# Minibinder variants against the DH domain of Rho1 guanine nucleotide exchange factor 2

The binder covers a mostly helical surface on the DH domain of Rho1 guanine nucleotide exchange factor 2 from Schizosaccharomyces pombe. One target helix presents nonpolar side chains bordered by charged ones, and the domain's C-terminal tail lies nearby.

Target sequence: KRQEIIFEVIYTERDFVRDLEYIRDFWIKPLSTSNVIPENNRQQFIRCVFHNIMQIHAVNSRLSNALNRTQTLQPVVNTIGDLFLDYVPKFEPFIKYGANQAIAKFEFEREKSTNRNFANYVHEVERLRESRKLELNGYLTKPTTRLARYPLLLSGVLKYTDKDNPDTENIPRVIEMIREFLTKLNYE

Starting minibinder, 94 residues: SNNSSGLSPAMQEMNTGKAYLKLSKKLQAAREASDEKAVRGDLKYIKDFTKWLKKEGVLPSEKKMKKMLRELKKNYGIDDETAQMVMDIYLEVK

Structure prediction before any mutation:
């Protein structure tokens, strides 16, 4: 019950980090090192479409590593709220990223409609097995949807948490902090 | 909805407002620098973005656009002339 939800938190965090690495390895790096986007616009296009997603990767890869280490050291994980308290204050990059999404989507679609080489690249990459039948725009929304999912998962953990467990105090604090970020995302 | 982000209509409207803020600040900086080439480029970019919003079916109504631009002037430092330039583009496109 509680451990199953904690396991879901850990595994879905791994999946989130892997999706960010997919974006890095199949989109950011190849576009940076090829002529698909003309040189005079290449770095600006990449910055516009992907923005600071690698700042999110840096934060969440460390969170994922901490969760994995806790699972390795404790076959039954006793607390997770303490780990989230250490990392959620570092989630500001999610707000910066979300504020750019409308412009990022516009720029991606404009380049696809005006640059045949990029359109071919998009078609080629999105058909790869590694893309798992999800278009780039689907991957680019994952940071915002991930941020929104944390309160749901953590509330599930809290539901099955004993009163004497530190998570009983820590998880509500984490949820409040994440909800504050979600409010900033919507109103900043 | 044509928005692949999975966001609510209110969240989509807020994201559009943030986009116009960013674009308006860029235009305003170009105007303050008296960089006419940058001003022309920024105006074209805003026009193309506004046309794209219309094509996607998410262009704000005129009432919402006016409200947004008032907010940008009141709370985000966008001057009256920059806001009017953006509104003029919106009216041309809508």

Structures and outcomes are computed rather than measured, with each effect drawn from a comparison of predicted interfaces. Every mutation is in the binder, and each step is compared with the parent sequence, the best design up to that point.

## Step 1: p.Ala19Arg

Binder Ala19, in helix 1, rests against target Ile103. The mutation makes the design bind far worse in the prediction, and it is dropped. The binder adopts a different pose, with Arg19 forming a salt bridge to target Glu107. A long, charged side chain probably cannot fit where the alanine methyl group sits.

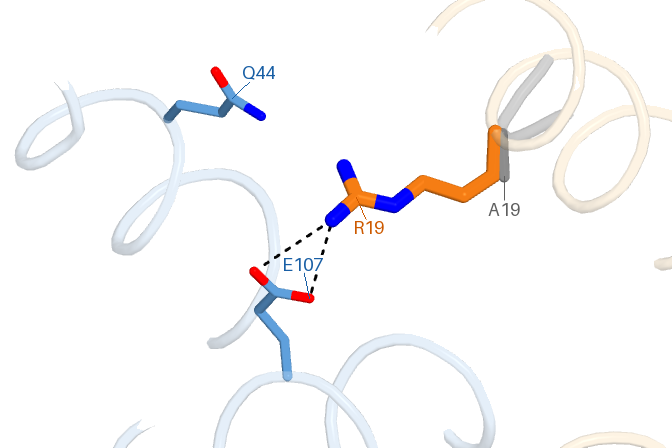
Binder p.Ala19Arg, with the old binder laid onto the new pose, showing the old side chain in gray, the new in orange, and target Gln44 and Glu107 in blue. Throughout, dashed lines are the polar contacts of just the one model drawn; a bond that most other predictions lack is treated as absent in the text.

## Step 2: p.Met14Val

Binder Met14, in helix 1, contacts Asn186 and Tyr187 of the target's tail. Relative to the parent sequence, the modelled association hardly changes, so methionine stays. Val14 reaches only Asn186, while binder Tyr76 gains a hydrogen bond to the Tyr187 backbone, which may offset the lost contact.

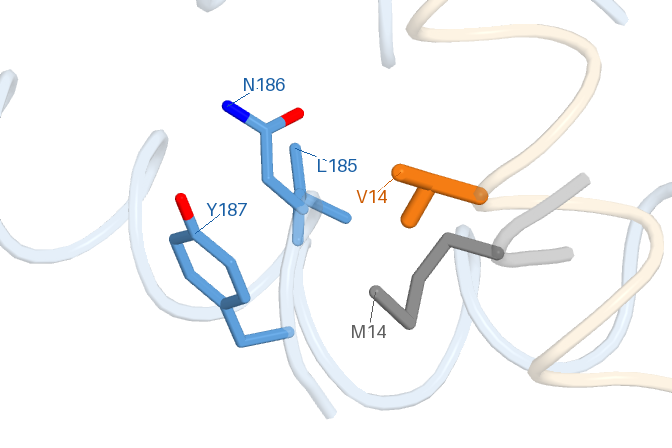
Binder p.Met14Val beside target Leu185, Asn186 and Tyr187.

## Step 3: p.Ser4Glu and p.Ala19Met

Binder Ser4, in the N-terminal loop, grazes target Lys105, Asn137 and Thr141, and binder Ala19 meets target Ile103. With both mutations, predicted binding comes out far weaker, and neither is kept. The variant cannot be placed reliably on the target. Crowding at position 19 is plausible, but its effect cannot be separated from that of the added charge.

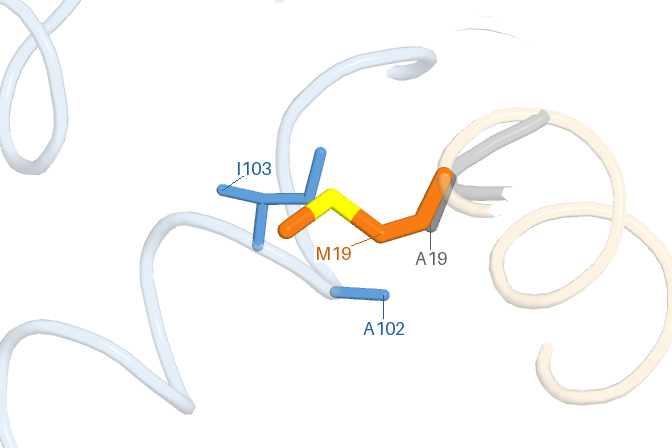
Binder p.Ala19Met, laid onto the earlier design's pose, with target Ala102 and Ile103.

## Step 4: p.Trp52Phe and p.Tyr76His

Binder Trp52, in helix 2, lies against target Lys105 and Phe106, while the binder's loop residue Tyr76 skims target Tyr187. Where both mutations are made, computed affinity climbs, and the pair enters the parent sequence.

Phe52 keeps the tryptophan's partners and adds target Glu109, whereas His76 remains peripheral. Binder Glu56 gains a salt bridge to target Lys105, and binder Lys18 adds contact with target Leu185 and a hydrogen bond to the Glu188 backbone. The smaller ring may let helix 2 settle more snugly, although neither mutation is tested alone.

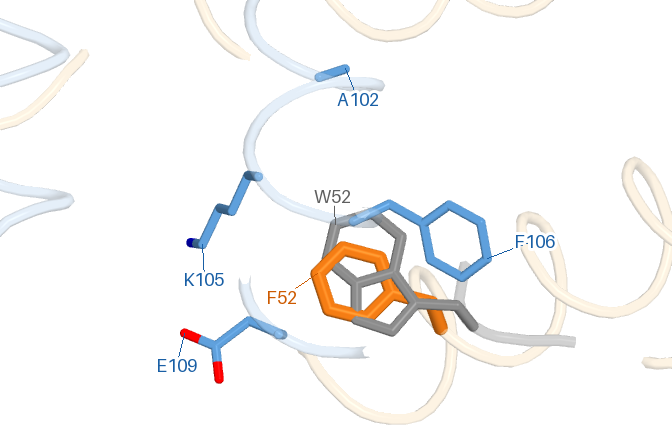
Binder p.Trp52Phe among target Ala102, Lys105, Phe106 and Glu109.

## Step 5: p.Ala19Ile

Binder Ala19, facing target Ile103, becomes a branched hydrophobic residue. This is predicted to make the design bind far worse, so alanine stays. Ile19 touches target Ala102 as well as Ile103, but the pose shifts. Despite some new contacts elsewhere, binder Leu7 leaves target Thr144, and binder Lys18 loses its packing against target Ala99 and Leu185. All three replacements at position 19 are consistent with a space too tight for a large side chain.

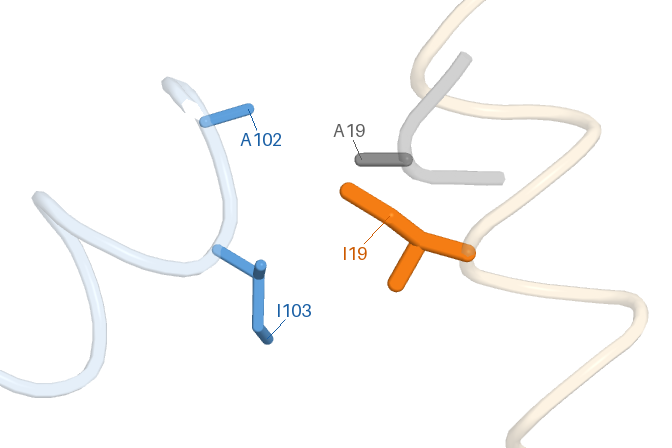
Binder p.Ala19Ile against target Ala102 and Ile103.

## Step 6: p.Glu71Val

Binder Glu71, in helix 3, makes only glancing contact with target Tyr187. The mutation leaves the predicted association about level with that of the parent sequence and is not adopted here. Val71 has no persistent target partner, which suggests that the position contributes little in this background.

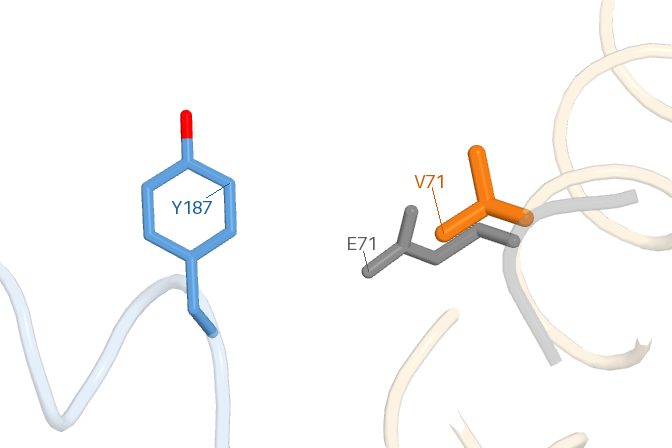
Binder p.Glu71Val near target Tyr187.

## Step 7: p.Met14Leu

Binder Met14 now sits against target Leu185 and Asn186. With leucine, modelled binding comes out about equal, and the parent sequence stands. Leu14 keeps both partners. Elsewhere, binder Met11 picks up target Asn186 and binder Lys18 loses its packing with target Leu185. One medium-sized nonpolar side chain apparently serves as well as another.

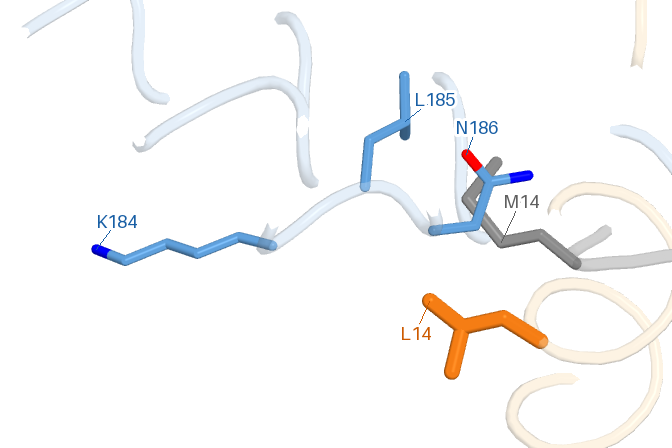
Binder p.Met14Leu with target Lys184, Leu185 and Asn186.

## Step 8: p.His76Lys

Binder His76 just brushes target Tyr187 from its loop. Where lysine replaces it, expected affinity is essentially preserved, and histidine is retained. Lys76 lies along Tyr187 and hydrogen-bonds to its backbone. The cost of ordering a flexible side chain may cancel the value of these contacts.

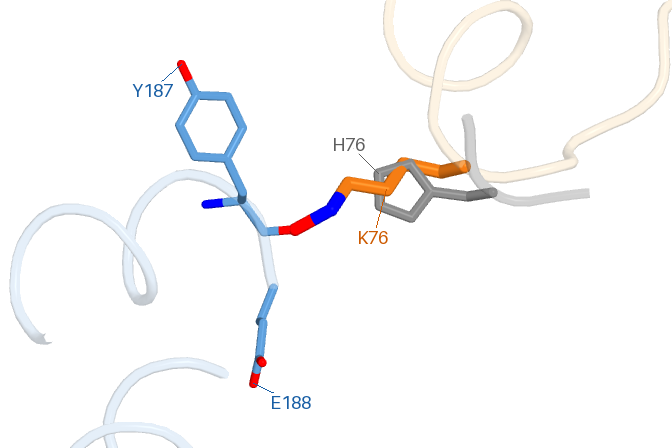
Binder p.His76Lys beside target Tyr187 and Glu188.

## Step 9: p.Ser5Glu and p.Phe52Leu

The binder's loop residue Ser5 lightly touches target Thr141 and Thr145, while binder Phe52 contacts target Lys105, Phe106 and Glu109. Together the mutations make predicted binding far worse, and both are discarded. No dependable pose emerges. Leucine may be a poor substitute for a flat ring next to Phe106, though the new glutamate could also be responsible.

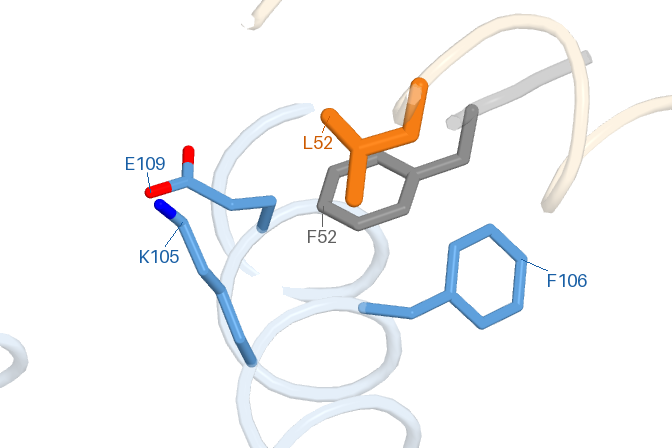
Binder p.Phe52Leu with target Lys105, Phe106 and Glu109.

## Step 10: p.Lys18Asn

Binder Lys18, in helix 1, contacts target Ala99, Leu185 and Glu188, and hydrogen-bonds to the target backbone at Lys184, Leu185 and Glu188. Relative to the parent sequence, asparagine strengthens the modelled association and is carried forward.

Asn18 still touches Ala99 and hydrogen-bonds to the backbone of target Leu185 and Tyr187. Binder Leu21, Glu71 and Leu72 now gather against Tyr187. The short amide, which can both donate and accept hydrogen bonds, probably holds the tail where helices 1 and 3 can reach its tyrosine.

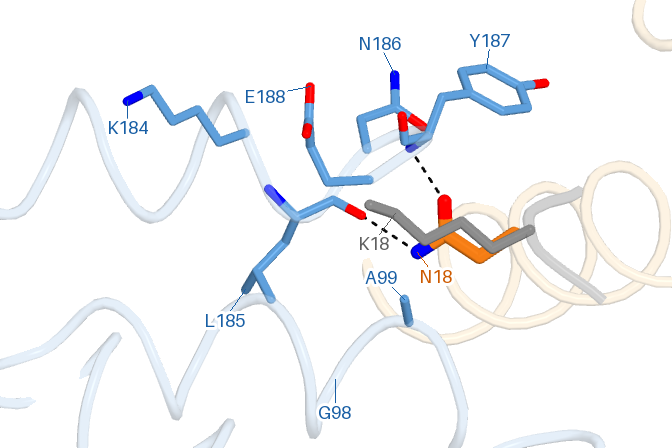
Binder p.Lys18Asn with target Gly98, Ala99 and Lys184 through Glu188.

## Step 11: p.Glu71Val in the Asn18 background

Binder Glu71, now resting on target Tyr187, is again changed to valine. Predicted binding comes out stronger, and Val71 joins the parent sequence. It contacts target Tyr187 and Glu188. Binder Met68 also reaches Tyr187 and binder His76 bonds to its backbone, while binder Leu21 slips away from it.

Only Asn18 distinguishes this background from that of step 6. With the tail apparently repositioned, valine may offer the ring a better nonpolar surface and remove repulsion from Glu188.

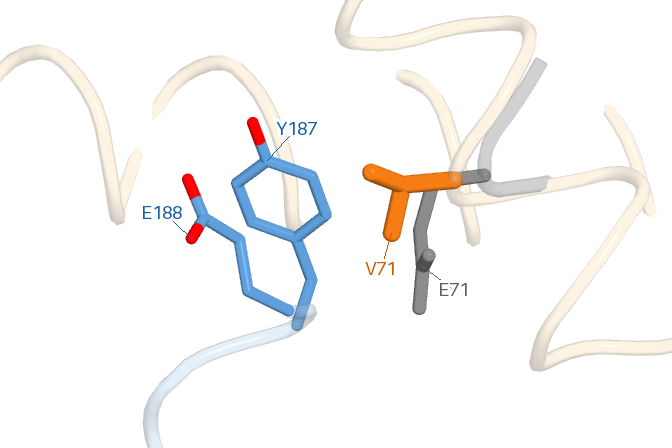
Binder p.Glu71Val against target Tyr187 and Glu188.

## Step 12: p.Pro9Ser

Binder Pro9, early in helix 1, has no lasting contact with the target. Where serine is introduced, computed affinity holds roughly steady, and proline stays. Ser9 is likewise off the interface, the likely reason that it matters little.

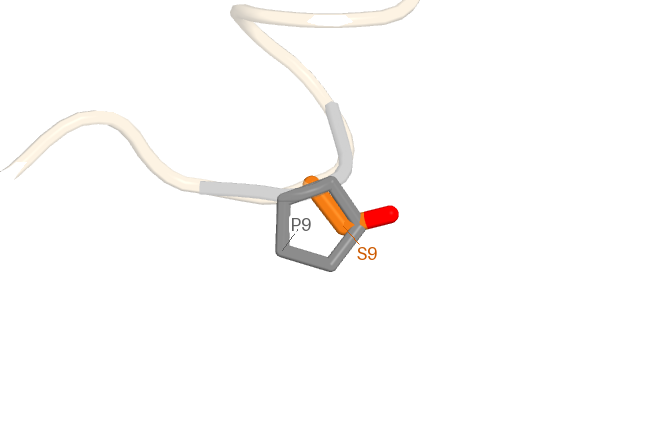
Binder p.Pro9Ser, with no target residue close enough to draw.

## Step 13: p.Asn3Glu and p.Leu21Val

The binder's loop residue Asn3 has no regular target partner, and binder Leu21, in helix 1, only grazes target Tyr187. The pair makes no appreciable difference to predicted binding and is not kept. Glu3 remains free, while Val21 settles against Tyr187, perhaps adding little because that residue is already well covered.

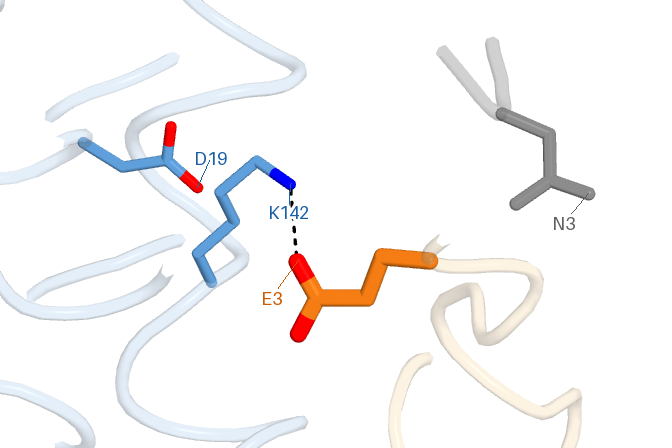
Binder p.Asn3Glu, with the old binder laid onto the new pose, near target Asp19 and Lys142.

## Step 14: p.Ser5Ile and p.Gly17Phe

Binder Ser5 now lacks a consistent target contact, and binder Gly17, in helix 1, lies at the edge of target Tyr187. Relative to the parent sequence, the mutations weaken the computed association and are dropped.

Ile5 meets target Ala102 and Lys105, and Phe17 meets Tyr187. However, the pose shifts, and binder Asn18 loses its hydrogen bonds to the tail. The added bulk seems to trade well-placed polar bonds for less useful contacts, though either mutation could drive the shift.

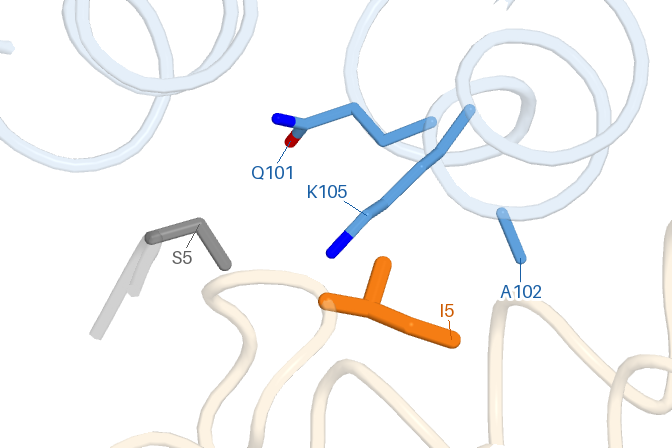
Binder p.Ser5Ile, with the old binder laid onto the new pose, beside target Gln101, Ala102 and Lys105.

## Step 15: p.Thr16His and p.Tyr45Asp

Binder Thr16, in helix 1, skims target Ala102. Binder Tyr45, in helix 2, lies against target Phe106 and Glu107 and hydrogen-bonds to the latter. With both mutations, modelled binding comes out far weaker, and the parent sequence stands.

His16 remains marginal, while Asp45 forms a salt bridge with target Arg110 in a shifted pose. Binder Asn15 gains contacts, but binder Asn18 loses its bond to target Leu185 and binder Lys22 leaves target Ile103. Losing the aromatic cover over Phe106 is a likely cause, although it is not isolated.

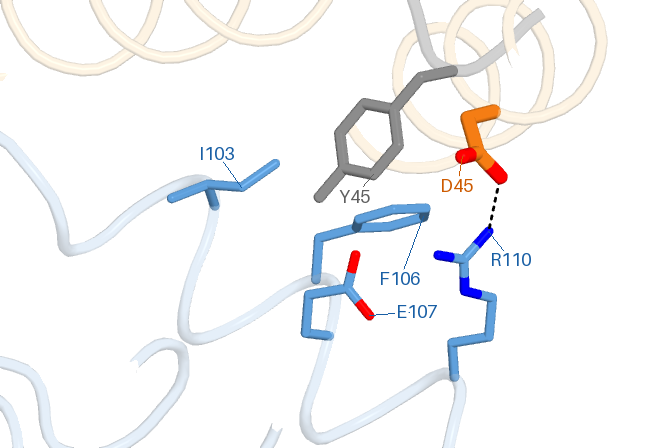
Binder p.Tyr45Asp with target Ile103, Phe106, Glu107 and Arg110.

## Step 16: p.Asn3Asp

Binder Asn3 makes no sustained contact with the target. Where aspartate replaces it, predicted affinity is about the same, and asparagine stays. Asp3 finds no stable partner either, so a negative charge here appears unimportant, as in step 13.

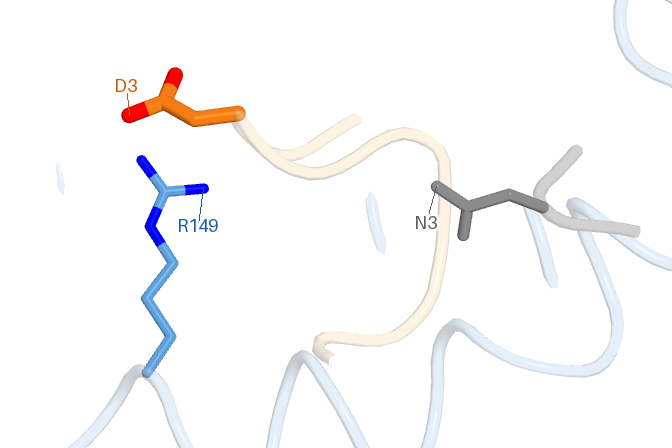
Binder p.Asn3Asp, with the old binder laid onto the new pose, near target Arg149.

## Step 17: p.Met68Lys and p.His76Tyr

Binder Met68, in helix 3, and binder His76 both contact target Tyr187, and the histidine also bonds to its backbone. The mutations are predicted to make the design bind worse, and neither is kept. Lys68 and Tyr76 preserve those interactions, but binder Val71 loses target Glu188. A charge may disturb the nonpolar cluster around the tail, though the contacts do not show which mutation is responsible.

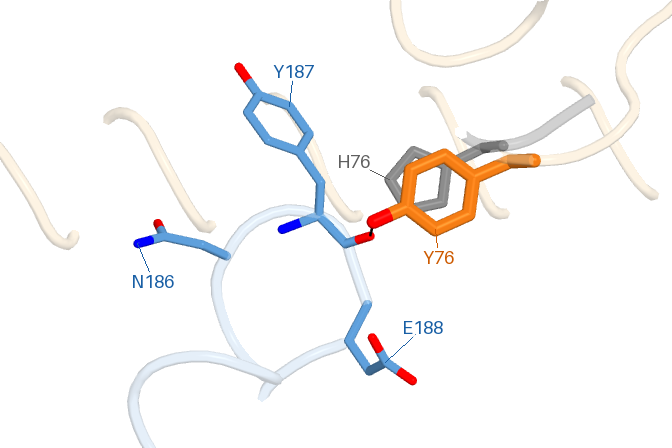
Binder p.His76Tyr beside target Asn186, Tyr187 and Glu188.

## The resulting design

The best design is that of step 11, carrying p.Lys18Asn, p.Trp52Phe, p.Glu71Val and p.Tyr76His. It is predicted to bind far better than the start, and its interface is modelled with confidence.

Final sequence: SNNSSGLSPAMQEMNTGNAYLKLSKKLQAAREASDEKAVRGDLKYIKDFTKFLKKEGVLPSEKKMKKMLRVLKKNHGIDDETAQMVMDIYLEVK

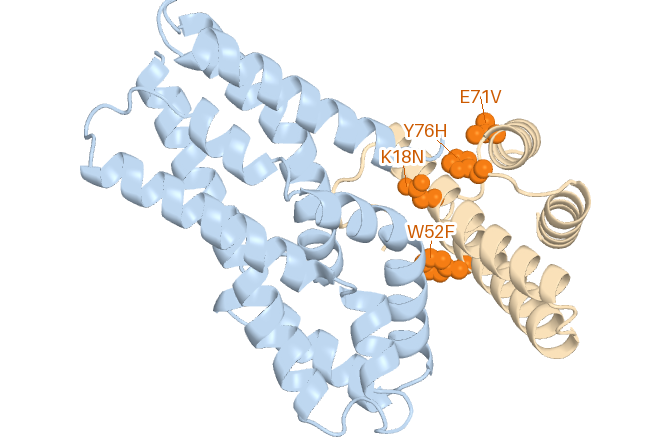
The whole final complex, with the target pale blue, the binder pale orange, and side chains that differ from the start as orange spheres.

## What this target wants from a binder

Along the target helix, the predictions favor a small residue opposite Ile103 and aromatic rings around Phe106. Binder Ala19 supplies the first, supported by Lys22 and Leu23. Binder Tyr45, Phe49 and Phe52 supply the rings, and binder Glu56 pairs with target Lys105.

At the target's tail, they favor a short amide, binder Asn18, that bonds to the backbone. With it in place, valine is preferred to glutamate at binder position 71, joining Met68, Leu72 and His76 around target Tyr187. Binder positions 3, 9, 14 and 21 tolerate the replacements tried.

The predictions argue against large side chains at binder position 19. Less certainly, because the evidence comes from paired mutations, they also disfavor removing the rings at 45 or 52, adding bulk at 5 or 17, and placing a charge at 68. A new salt bridge or hydrophobic contact brings no predicted gain in any variant where the pose moves.